Engineer: The target is a ChsH2 C-terminal OB-fold domain-containing protein from Mycobacteriales, and the site is a patch of strands and adjoining loops.

The target sequence is MKELGELSLGRSLLLQLDGQSPRLAASRCPSCGDVRIPQREVCCNHQVTCEPIQLSGLGTIYEAVHISLPPSGFDEPFWAGFIDLEEGPRFFAQIGCEPGEGNPEHGEVVEMFVEPIGSAESQILAPVFRRVGSHAAL

The starting nanobody is EVQLVESGGGLVQAGGSLGLSCSASGLTGRIMAMGWYRQAPGKQREFVARILLSGTTNYADTVKGRFTISRDNAKNTVYLQMNSLKPEDTAVYYCSSRDRYRNDYWGQGTLVTVSS

Backbone model:
């Protein structure tokens, strides 16, 4: 069976430049470097316009939880948790695990991928964070 | 015990260049980010530059185009090349780092004086 369907990206959350993988959209204060998701137009501590930026997708696990009874729209149990993104924001997302990996733990380095999630009949593209050790690139 | 040690500060004429470095020791894991802040007399500490694990760099608008941050992950060392220096760049420059548990560490600072 071929993977079908048009890719669907959250406009307030993900941005995709031509020829690139989608990345998280954020804002950065040029005065203090504060980075926020969702994007802000003005820094909360400064009266300056924030810059729109795209995040790298690298971060560390702050806290993870196993969802043993999947909610409607999901076929199997999965891990999710808070990711401390390297640029500063704490972001909640699914944590992908390969067979044989141990449970996700605080401080493990992860990288974002945009992957189909959900049931086979209603998949959407969403951020999924995977441990760098499970991906040999890092 | 984590320690950050800055070096390279000193007196330089306006229009000149200076390179700072900062070595981190006593680490218990991967450094996720390293950066530089500065504090001029009577002013608040302000962001200068940051380099992340991905290699992504950010600069304050006041230094963009004149300063370049880089890092050597194998040596846990961050560098700040400062060109076209102005008297306004006079400050104590502080190195910072963030580990994988989001603990922040700071150096003691190195003084940069830019004379007119």
């Amino acid at each position: 069976m071929k993977e079908l369907g048009e890719l669907s990206l959250g406009r307030s959350l993900l941005l995709q430049l031509d020829g690139q993988s989608p990345r998280l959209a954020a804002s950065r204060c040029p005065s203090c470097g504060d980075v926020r998701i969702p994007q802000r137009e003005v820094c909360c501590n400064h009266q300056v316009t924030c810059e729109p930026i795209q995040l790298s997708g690298l971060g560390t696990i702050y806290e993870a939880v196993h969802i043993s009874l999947p909610p409607s729209g999901f076929d199997e149990p999965f891990w999710a948790g808070f990711i401390d993104l390297e640029e500063g924001p704490r972001f909640f997302a699914q944590i992908g695990c390969e067979p044989g990996e141990g449970n996700p733990e605080h401080g493990e380095v992860v990288e974002m991928f945009v992957e189909p999630i959900g049931s086979a009949e209603s998949q959407i593209l969403a951020p999924v964070f995977r441990r760098v050790g499970s991906h040999a690139a890092l | 015990e984590v320690q950050l040690v800055e070096s390279g500060g000193g007196l330089v004429q306006a229009g000149g260049s200076l390179g700072l470095s900062c070595s981190a020791s006593g680490l218990t894991g991967r450094i996720m980010a390293m950066g530089w802040y500065r504090q001029a007399p009577g002013k608040q500490r302000e962001f200068v530059a940051r380099i992340l694990l991905s290699g992504t760099t950010n600069y304050a608008d006041t230094v963009k185009g004149r300063f370049t941050i880089s890092r050597d992950n194998a040596k846990n060392t961050v560098y700040l090349q400062m060109n076209s220096l102005k008297p306004e760049d006079t400050a104590v420059y502080y190195c910072s780092s963030r580990d994988r548990y989001r603990n922040d560490y700071w150096g003691q600072g190195t003084l940069v004086t830019v004379s007119s």

Analyst: All structures and binding outcomes here are computed, not measured. Numbering runs sequentially along each chain, with no antibody scheme. Initially, CDR1 touches target Thr60, CDR2 covers target Leu58, Glu86 and Glu87, and CDR3 reaches target Asp84, His106 and Gly107.

Engineer: In CDR2, Asn58 only grazes target Arg28. Would the N58R variant outcompete the starting design?

Analyst: No, plausibly it would lose by a wide margin. No reliable pose emerges, so repulsion from target Arg28 is only a guess.

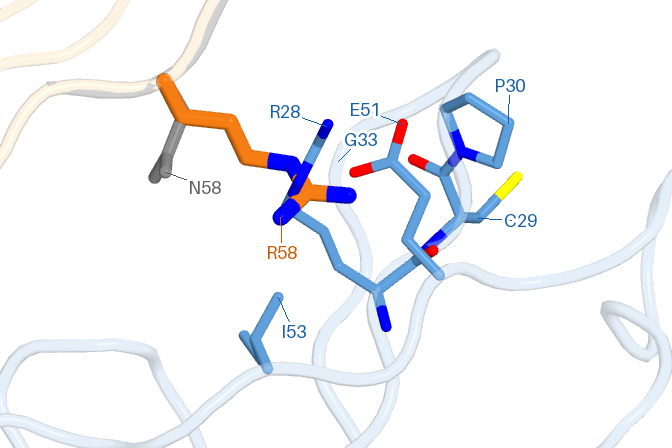
N58R laid onto the earlier pose near target Arg28 and Glu51, with the old side chain gray, the new one orange and target residues blue. Here and below, any dashes link polar atoms that lie close in one sampled model; the text goes by what most predictions agree on, which may be fewer bonds.

Engineer: In CDR1, Arg30 brushes target Val109. Where does R30Y land relative to the incumbent?

Analyst: Above it in the predictions, so R30Y is kept. Tyr30 rests against Val109, and its ring probably suits that nonpolar side chain better than a flexible, charged arginine does.

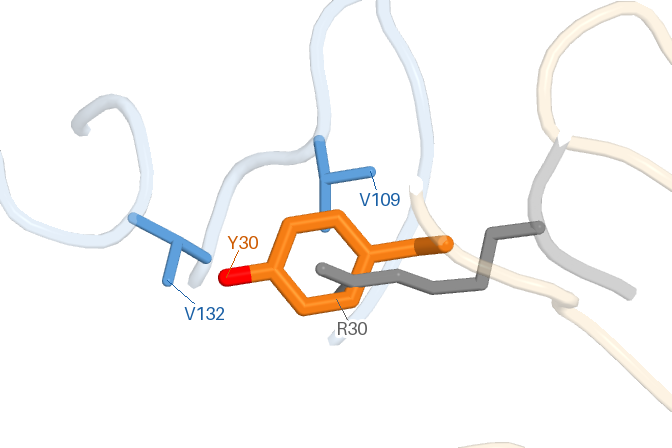
R30Y with target Val109 and Val132.

Engineer: CDR2's Leu52 lies against target Glu86 and Glu87, while CDR3's Arg100 skims target Thr60 and Gly107. Is L52F/R100Q predicted to strengthen or weaken binding?

Analyst: Predicted to strengthen it, and both mutations carry forward. Phe52 keeps both glutamate contacts, while Gln100 hydrogen-bonds to target Gly107's backbone and meets Val109. Binder Ser54 gains contact with target Leu58, though binder Arg102 loses a hydrogen bond to target Gly88. Either mutation could be responsible.

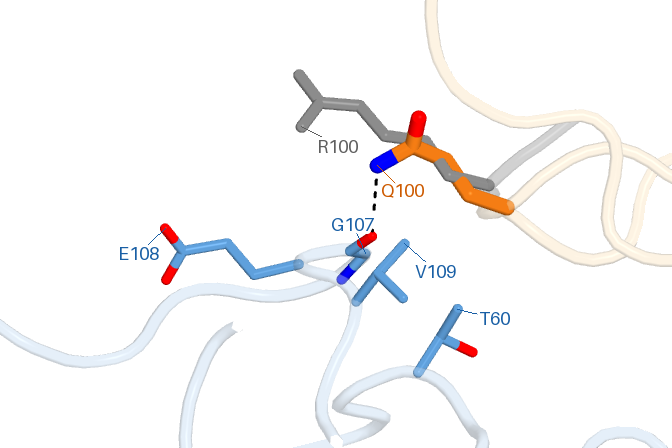
R100Q with target Thr60, Gly107 and Val109.

Engineer: Phe52 covers those glutamates, and its neighbor Leu53 touches target Leu58 and makes a backbone hydrogen bond to Glu86. Would F52N/L53V outcompete the incumbent?

Analyst: No, plausibly it would lose heavily, and its placement is uncertain. Shrinking both side chains may remove too much packing surface.

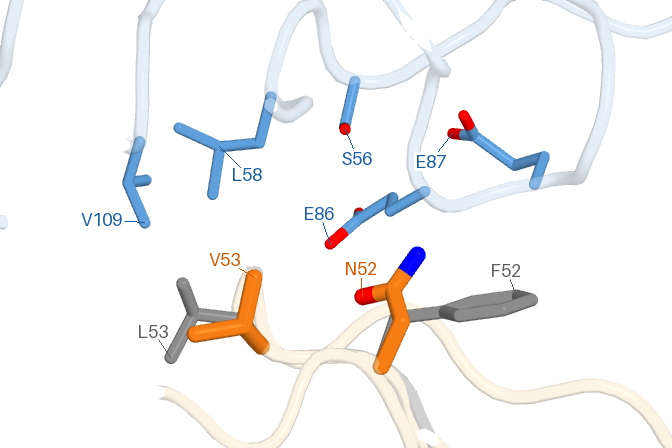
F52N/L53V laid onto the earlier pose, with target Leu58, Glu86 and Glu87.

Engineer: F52R/R102Y replaces the same phenylalanine and CDR3's Arg102, which forms a salt bridge with target Asp84 near target Arg90. Where does it land?

Analyst: Far below the incumbent, with no dependable predicted pose. Tyrosine cannot keep the salt bridge, but losing the ring at 52 could matter as much.

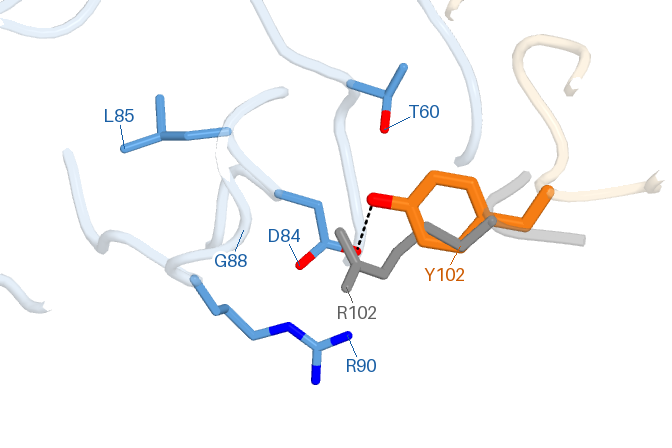
R102Y with target Asp84, Gly88 and Arg90.

Engineer: Binder Gln100 bonds to target Gly107's backbone and leans on Val109. Is Q100S predicted to strengthen or weaken binding?

Analyst: Predicted to weaken it greatly. Ser100 keeps that bond and adds a backbone hydrogen bond to target Thr60, but no longer reaches Val109. Shorter reach may contribute, though the contacts hardly explain so large a drop.

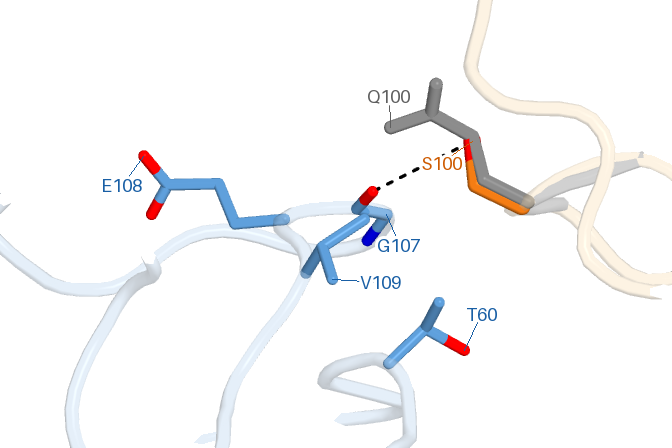
Q100S with target Thr60, Gly107 and Val109.

Engineer: F52W enlarges the ring lying on target Glu86 and Glu87. Would it outcompete the incumbent?

Analyst: No, plausibly it would lose badly. Trp52 retains only Glu86, binder Leu53 loses its backbone bond to that residue, and binder Met32 leaves target Gly59. The bulkier ring probably pushes its neighbors out of place.

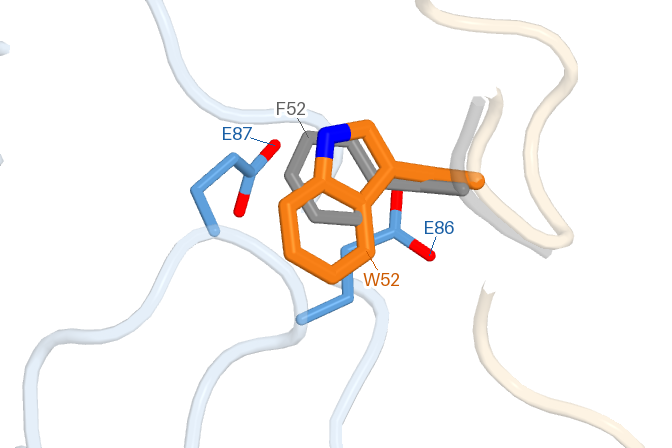
F52W with target Glu86 and Glu87.

Engineer: CDR1's Met32 nestles against target Gly59, Thr60 and Val109. Where does M32K land?

Analyst: Far below the incumbent in the predictions, without a trustworthy pose. Target Asp84 and Glu86 are nearby, but partly burying a charge may cost more than they repay.

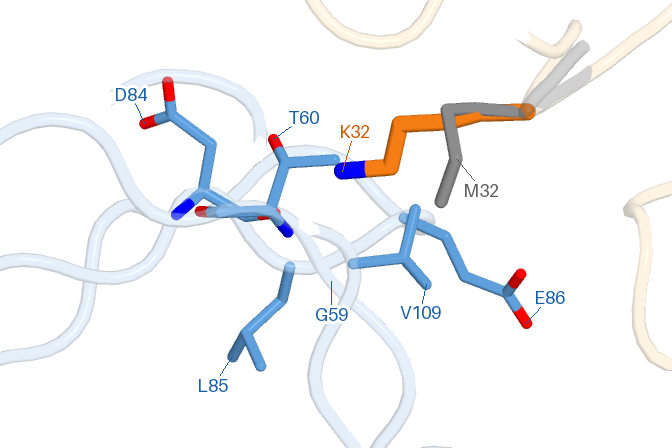
M32K laid onto the earlier pose, with target Gly59, Thr60 and Val109.

Engineer: In the incumbent, Tyr30 contacts target Val109 and Val132. Is Y30A predicted to strengthen or weaken binding?

Analyst: Predicted to weaken it. Ala30 scarcely reaches Val109. As with the original arginine, this suggests that the valines favor a broad ring.

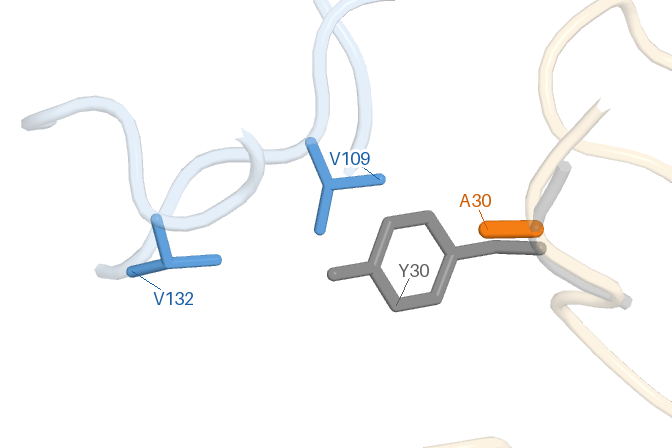
Y30A with target Val109 and Val132.

Engineer: M32Q puts a neutral amide where methionine meets target Gly59, Thr60 and Val109. Would it outcompete the incumbent?

Analyst: No, plausibly it would fall far behind, and no convincing pose appears. Since glutamine and lysine both fail, the trouble is probably polarity in general, beyond charge alone.

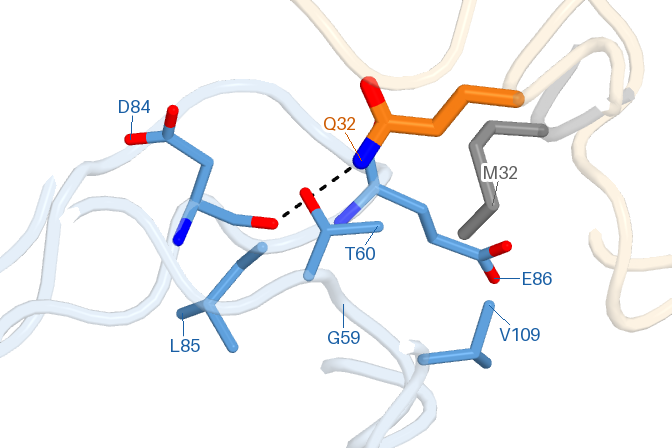
M32Q with target Gly59, Thr60 and Val109.

Engineer: In CDR2, Phe52 sits on the glutamates and Thr56 lightly touches target Ser56 and Glu86. Where does F52R/T56K land?

Analyst: Far below the incumbent, as modelled. Arg52 touches target Glu86 and bonds to its backbone. Lys56 forms a salt bridge with target Glu87 and bonds to target Gln54's backbone. However, binder Met32, Ser54 and Arg102 lose packing against target Gly59, Leu58 and Asp84, respectively. Complementary charges apparently cannot make up for a looser fit.

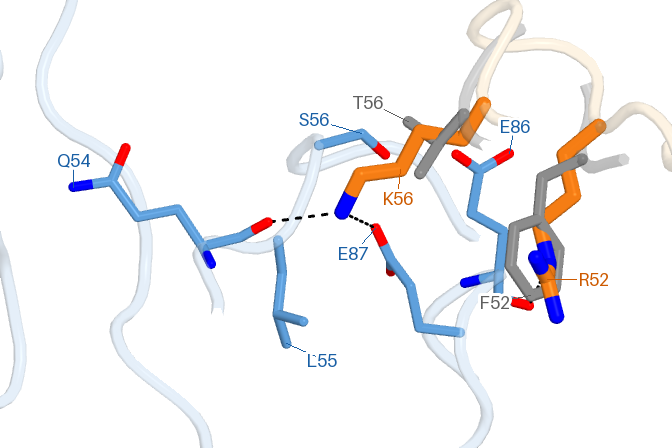
F52R/T56K with target Gln54, Glu86 and Glu87.

Engineer: F52L/L53F swaps the ring on the glutamates with the leucine on target Leu58. Is it predicted to strengthen or weaken binding?

Analyst: Predicted to weaken it. Both positions keep their contacts, Phe53 adds target Val109, and binder Arg102 gains bonds to the backbones of target Leu85 and Gly88. Yet binder Met32, Ser54 and Gln100 lose packing against target Gly59, Leu58 and Val109, respectively. Moving the ring may shift how the loops sit.

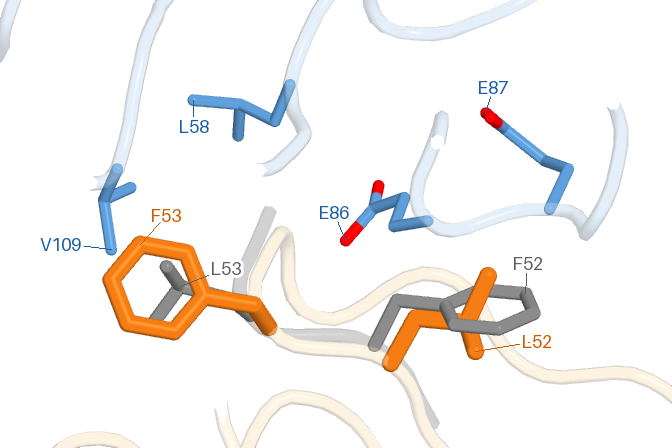
F52L/L53F with target Leu58, Glu86, Glu87 and Val109.

Engineer: Binder Asn58 still only grazes target Arg28. Would N58R outcompete the present incumbent?

Analyst: No, plausibly it would lose. This time Arg58 hydrogen-bonds to target Glu87's backbone, but a long, positive side chain near Arg28 seems unfavorable in both backgrounds.

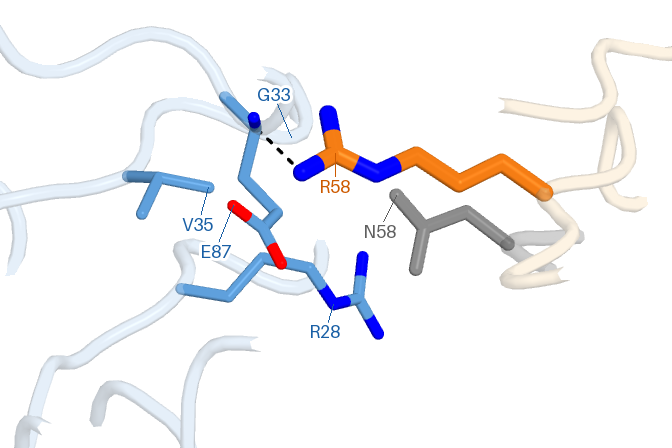
N58R with target Arg28, Gly33 and Glu87.

Engineer: CDR2's Tyr59 has no consistent contact with the target. Where does Y59I land?

Analyst: Above the incumbent in the predictions, so it takes over. Ile59's backbone hydrogen-bonds to target Arg28, binder Asn58 settles against that arginine, and framework Phe47 meets target Cys32 and Gly33. Binder Met32 and Gln100 both release target Val109. The benefit looks indirect, perhaps from reseating this flank of the nanobody.

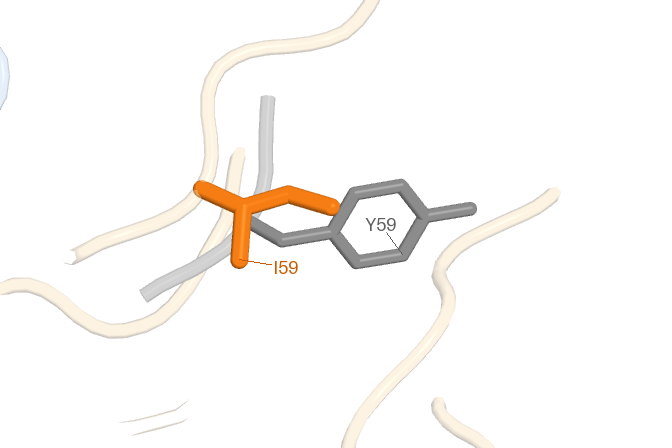
Y59I, with no target residue close enough to be drawn.

Engineer: CDR3's Tyr101 lies against target His106 and Gly107. Is Y101F predicted to strengthen or weaken binding?

Analyst: Neither; predicted binding stays about the same, and Tyr101 remains. Phe101 makes the same contacts, so the hydroxyl probably adds little.

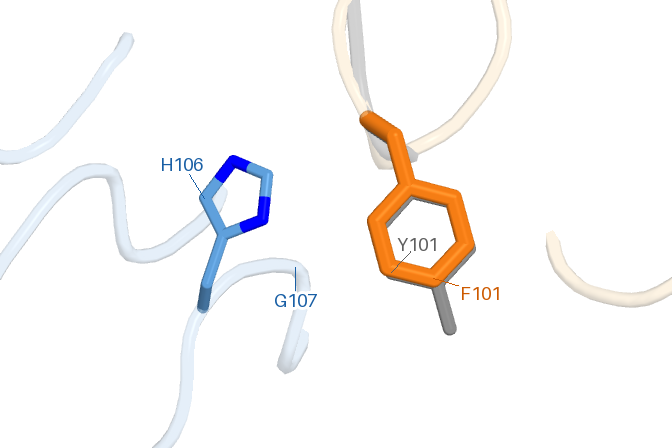
Y101F with target His106 and Gly107.

Engineer: Which design is best overall?

Analyst: R30Y/L52F/Y59I/R100Q, which is predicted to bind far better than the start and has a confidently modelled interface.

Its sequence is EVQLVESGGGLVQAGGSLGLSCSASGLTGYIMAMGWYRQAPGKQREFVARIFLSGTTNIADTVKGRFTISRDNAKNTVYLQMNSLKPEDTAVYYCSSRDQYRNDYWGQGTLVTVSS

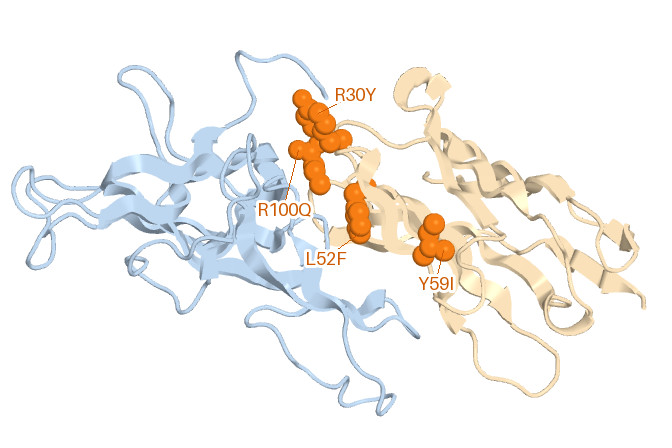
The final complex, with the target pale blue, the binder pale orange and side chains that differ from the start as orange spheres.

Engineer: What does this target want from a binder?

Analyst: The predictions favor close packing: an aromatic at binder position 30 against target Val109, nonpolar methionine at 32 against target Gly59 and Thr60, and a ring at 101 beside target His106. They also favor phenylalanine at 52 over target Glu86 and Glu87 and glutamine at 100 by target Gly107, although those two arrive together.

The favored design keeps binder Leu53 and Ser54 bonded to target Glu86, and binder Arg102 paired with target Asp84, though none is changed alone. With isoleucine at 59, the modelled interface extends along target Arg28 to Gly33, and framework Lys64 pairs with target Glu51.

The predictions disfavor polar residues at binder position 32, tryptophan at 52, arginine at 58 and very short side chains at 30 or 100. Even beside the target's glutamates, they favor preserving the fit over adding positive charge.